Q: The target is a BLUF domain-containing protein from Polynucleobacter.

Target sequence: MSKSQLISVSYISKATQDMGVLALMRLTDQAAQLNQKLGLSGVLFYENQHFGQILEGPRTEVMTIWEKIQRDPRHQQVRLLKLEEIEKRSFPAWSMRFFLAKEIIAKMPSLTGVLDGLPEHDVELLRLMRSAAE

Starting minibinder: QKYEEDNIYEVYNPETNIRIELRFREDENDDNIRLYIRIYRLDDDGKSSQELFSAEVEYDDEVEEKLDDLLDRILDGDDEALEELEEFAKQ

All structures and binding outcomes here are computed predictions, not measurements.

What does the first step, V to Q at binder position 11, do?

A: It ranks worse, so the starting design remains the current lead. V11, on the binder's first strand, rests against the target's V21, M25 and L100. The glutamine variant cannot be placed reliably, so its contacts are unknown, but a polar amide probably suits this hydrophobic patch poorly.

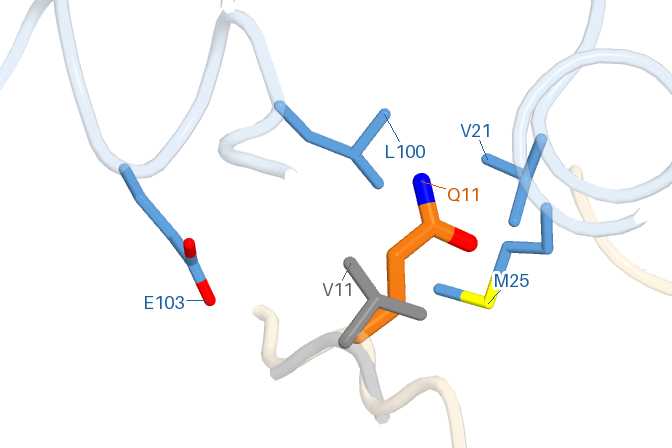
V to Q at position 11, overlaid on the earlier pose, with the old side chain gray, the new one orange and target V21, M25, L100 and E103 blue. These views use one predicted model apiece and draw its polar contacts as dashes; the description keeps to bonds found in a majority of the models.

Q: And E to A at position 10, next door?

A: That ranks better and becomes the current lead. Glutamate only grazes target M25, and alanine grazes M25 and F98. Elsewhere, binder V11, Y12 and L22 gain contacts with target F98, E103 and L22, respectively, while binder Y59, L67 and D68 each give up an interaction. Removing a charge beside hydrophobic residues may help the strand settle.

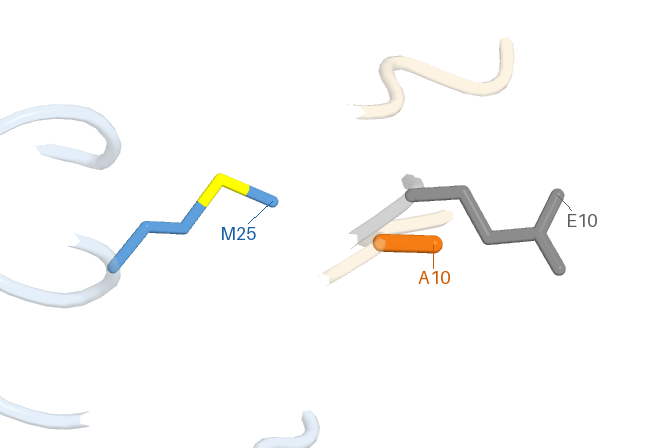
E to A at position 10, with target M25.

Q: What about E to D at position 26, on the second strand?

A: It is a predicted loss and is dropped. Glutamate forms a salt bridge with target R26, whereas the shorter aspartate only brushes Q33. Binder Y9 and Y12 also lose target A32 and E103, so the bridge may not be the whole explanation.

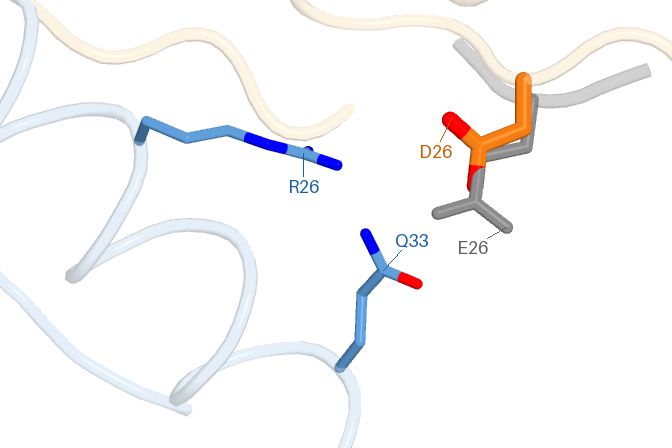
E to D at position 26, with target R26 and Q33.

Q: How does D to E at position 6 fare?

A: It ranks worse, and D6 stays. This loop residue goes from lightly touching target Q36 and A93 to hydrogen bonding with Q36, while binder Y12 loses target E103. A new hydrogen bond need not improve the whole design.

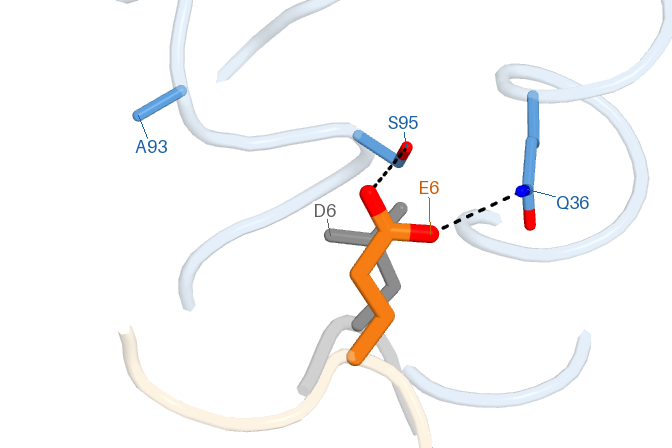
D to E at position 6, with target Q36, A93 and S95.

Q: What happens with Y to V at position 9?

A: This is a better predicted binder, and V9 joins A10 in the current lead. On the first strand, tyrosine lies against target M25, T28, D29 and A32 and hydrogen bonds to D29. Valine keeps the first three contacts without the bond. Binder I20 gains packing against target M25, though binder V11, L22 and F24 lose some of theirs. Valine's beta-branched shape favors strands, which may outweigh those losses.

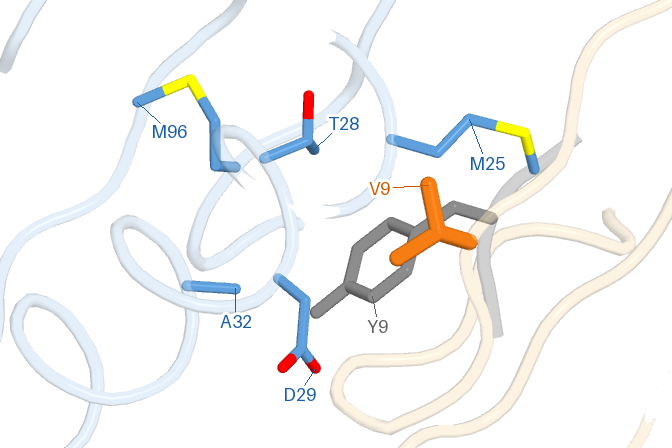
Y to V at position 9, with target M25, T28, D29, A32 and M96.

Q: On this background, what does D to E at position 6 do?

A: It ranks about the same and is not kept. Here aspartate hydrogen bonds to target S95, and glutamate has no lasting contact, suggesting that this bond matters little.

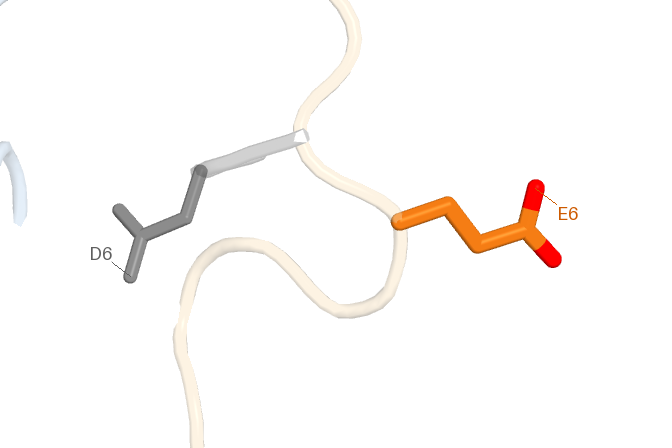
D to E at position 6, with the old binder overlaid on the new pose and no target residue near enough to show.

Q: And E to L at position 4, in the same loop?

A: The ranking hardly moves, so E4 stays. Glutamate skims target W94 and R97, and leucine skims only W94, apparently too peripheral to benefit from being hydrophobic.

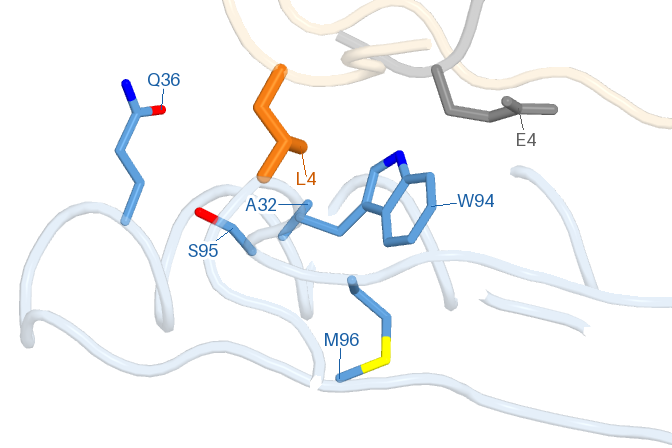
E to L at position 4, with the old binder overlaid on the new pose and target A32, Q36, W94, S95 and M96.

Q: What about L to M at binder position 22?

A: It ranks level with the current lead, which stands. Leucine on the second strand touches target M25, and flexible methionine reaches target L22 as well. Binder F24 and I33 gain packing while I20 loses it, with no net predicted benefit.

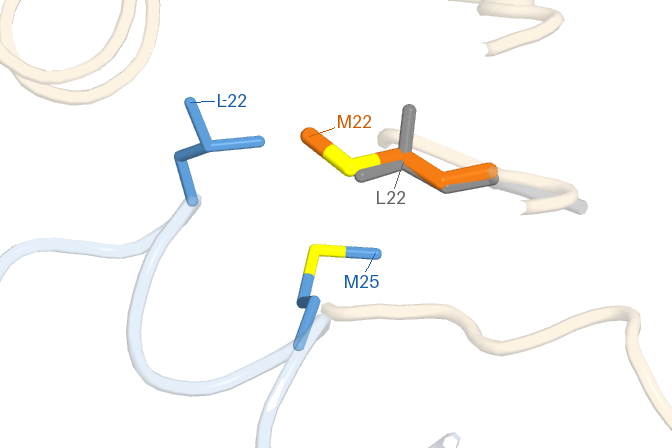
L to M at binder position 22, with target L22 and M25.

Q: How does D to F at position 68, on the first helix, turn out?

A: It ranks far worse and is discarded. In the current lead, aspartate lightly touches target L22 and A23, near the start of a target helix, where a negative charge is often favorable. The phenylalanine variant has no dependable pose, so lost charge and crowding by the ring are only possible explanations.

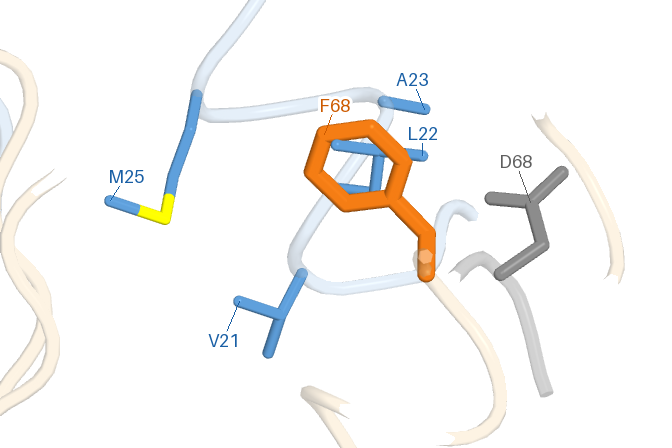
D to F at position 68, overlaid on the earlier pose, with target V21, L22, A23 and M25.

Q: And D to N at position 72, a turn along?

A: Predicted binding is essentially unchanged, and D72 remains. Both side chains sit against target G20 and V21 and hydrogen bond to the V21 backbone. Either can accept such a bond, so the charge seems dispensable.

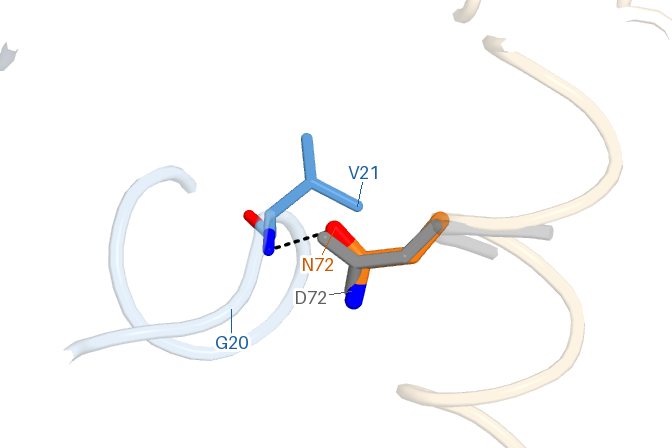
D to N at position 72, with target G20 and V21.

Q: What comes of E to W at position 21?

A: It ranks about the same and is left out. This second-strand glutamate scarcely reaches target M25, and tryptophan, despite its size, finds no consistent partner.

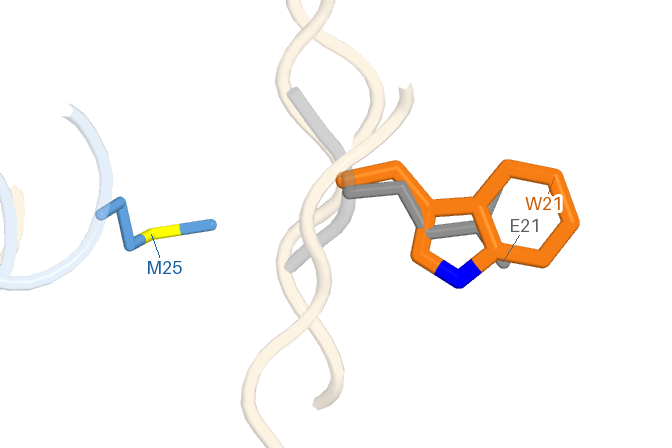
E to W at position 21, with target M25.

Q: What about E to S at position 4?

A: This step is neutral in the ranking and is not carried forward. Serine gives up the faint contacts with target W94 and R97, which evidently contribute little.

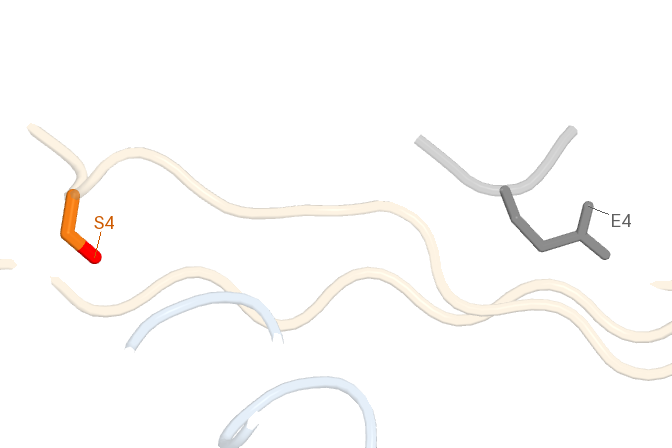
E to S at position 4, with the old binder overlaid on the new pose and no target residue near enough to show.

Q: How does V to L at position 9 compare?

A: It is expected to be a much weaker binder, so valine stays. Leucine retains target M25 and D29 but loses T28. Size alone is an unlikely cause, since the larger tyrosine is accommodated. Valine and tyrosine both reach T28 and favor strands more than leucine does, so shape and backbone preference may matter.

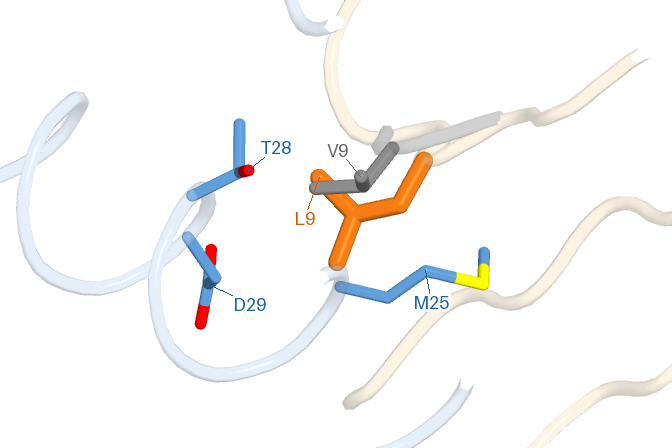
V to L at position 9, with target M25, T28 and D29.

Q: And L to K at position 67, on the first helix?

A: There is no appreciable predicted change, and the current lead holds. Leucine presses against target L22, which lysine only brushes. Binder Y59 picks up target L22 and R26, perhaps compensating.

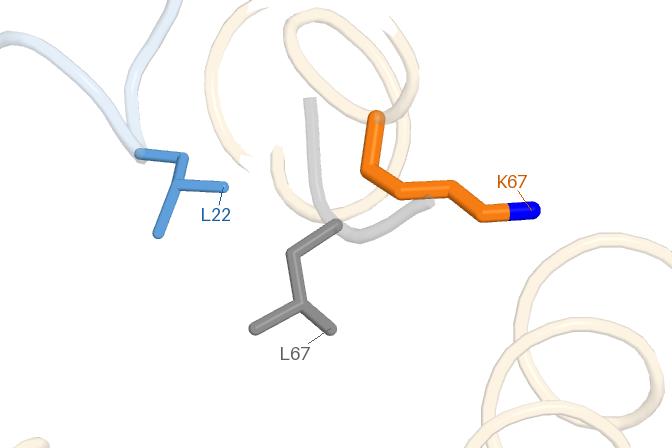
L to K at position 67, with target L22.

Q: What does N to G at position 7 do?

A: It brings a predicted gain, and G7 joins V9 and A10 in the current lead. Neither residue holds a contact with the target. However, binder K2 now meets target A93, and binder Y3 lies against and hydrogen bonds to target D29, while binder D72 loses target G20. Glycine's backbone freedom may let the loop bring its other residues into place.

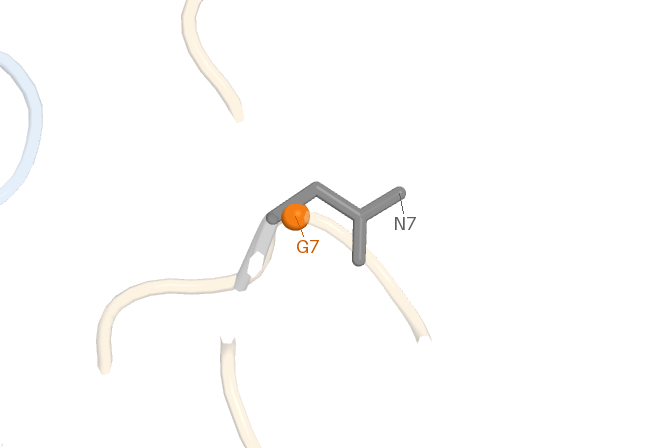
N to G at position 7, with no target residue near enough to show.

Q: What about I to A at position 20?

A: That gives a poorer predicted binder and is dropped. Both residues only graze target M25. Binder Y3 loses target D29 and A32, although the binder's helix gains contacts with target V21 and K102. Isoleucine may support the second strand and the surrounding fold, making the effect indirect.

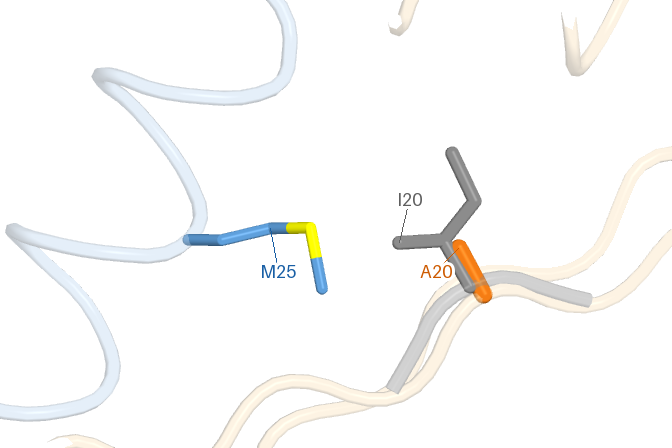
I to A at position 20, with target M25.

Q: And L to S at position 75, on the first helix?

A: The predicted loss is large, so L75 stays. Leucine lightly touches target V21 and L100, and serine keeps neither contact. Binder V11 also loses target V21, and binder D72 loses its hydrogen bond to that residue's backbone. Leucine plausibly braces the hydrophobic cluster around them in a way a small polar residue cannot.

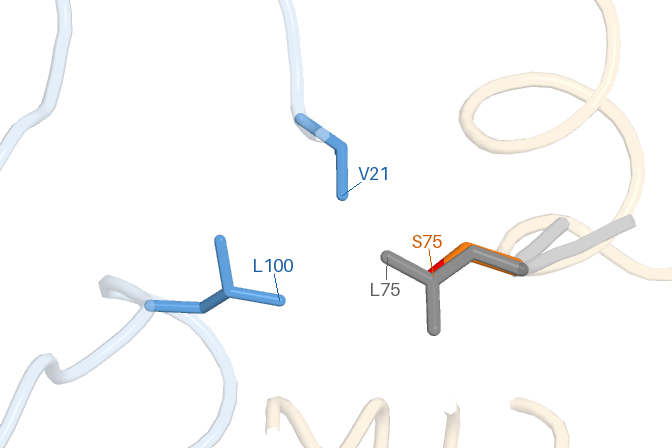
L to S at position 75, with target V21 and L100.

Q: With V9 and G7 present, how does E to D at position 26 fare?

A: It ranks about even, and E26 is retained. The salt bridge to target R26 disappears again, while binder L71 and D72 gain contacts with target V21 and G20. The cost of this replacement seems to depend on the rest of the design.

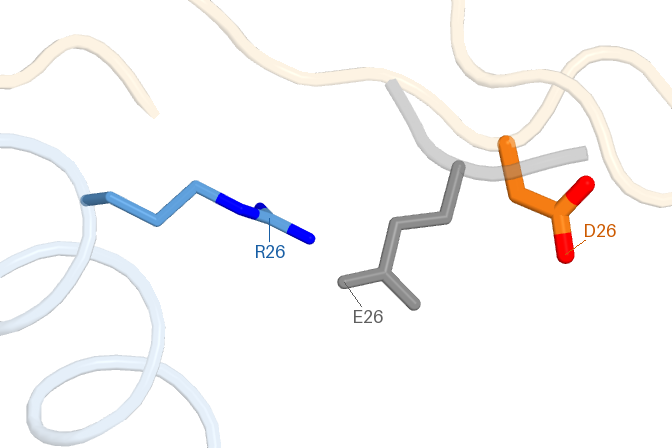
E to D at position 26, with target R26.

Q: What happens with K to Y at position 2?

A: It ranks far worse and is not adopted. Lysine lies along target A93 and W94, whereas tyrosine makes no stable contact. Neighboring binder Y3 also loses target D29 and A32, suggesting that the loop rearranges.

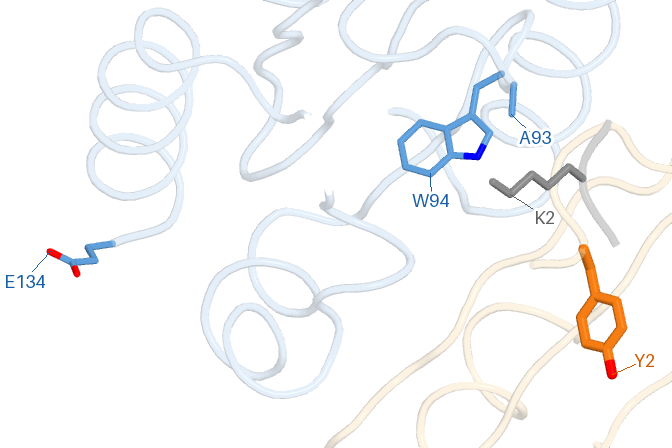
K to Y at position 2, with target A93, W94 and E134.

Q: Which design is best overall?

A: The one with N to G at position 7, Y to V at position 9 and E to A at position 10. It ranks far better than the start, and its interface is predicted with confidence.

Final sequence: QKYEEDGIVAVYNPETNIRIELRFREDENDDNIRLYIRIYRLDDDGKSSQELFSAEVEYDDEVEEKLDDLLDRILDGDDEALEELEEFAKQ

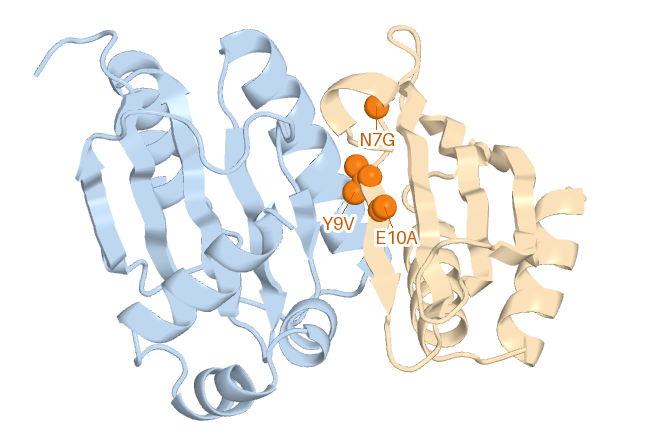
The whole final complex, with the target pale blue, the binder pale orange and side chains that differ from the start as orange spheres.

Q: What does this target want from a binder?

A: The predictions favor hydrophobic cover for target V21, L22, M25, F98 and L100, supplied by binder V9, V11, L22, F24 and L71. Valine is the best of the residues tried at position 9, with alanine preferred beside it. Binder I20 and L75 appear to provide hydrophobic support despite little direct contact.

Around that center, binder D68 and D72 hydrogen bond to the target backbone at V21, and D68 also at L22, with asparagine serving equally at 72. Binder E15 and E26 pair with target K102 and R26, though the latter bridge is not always needed. Binder Y12 and P14, neither of them varied, lie against target E103. Glycine at 7 seems to help binder K2 reach target A93 and binder Y3 reach target D29.

The predictions disfavor glutamine at binder position 11, leucine at 9, alanine at 20, serine at 75, phenylalanine at 68 and tyrosine at 2. Adding hydrophobic side chains at the peripheral positions 4 and 21 brings no predicted gain.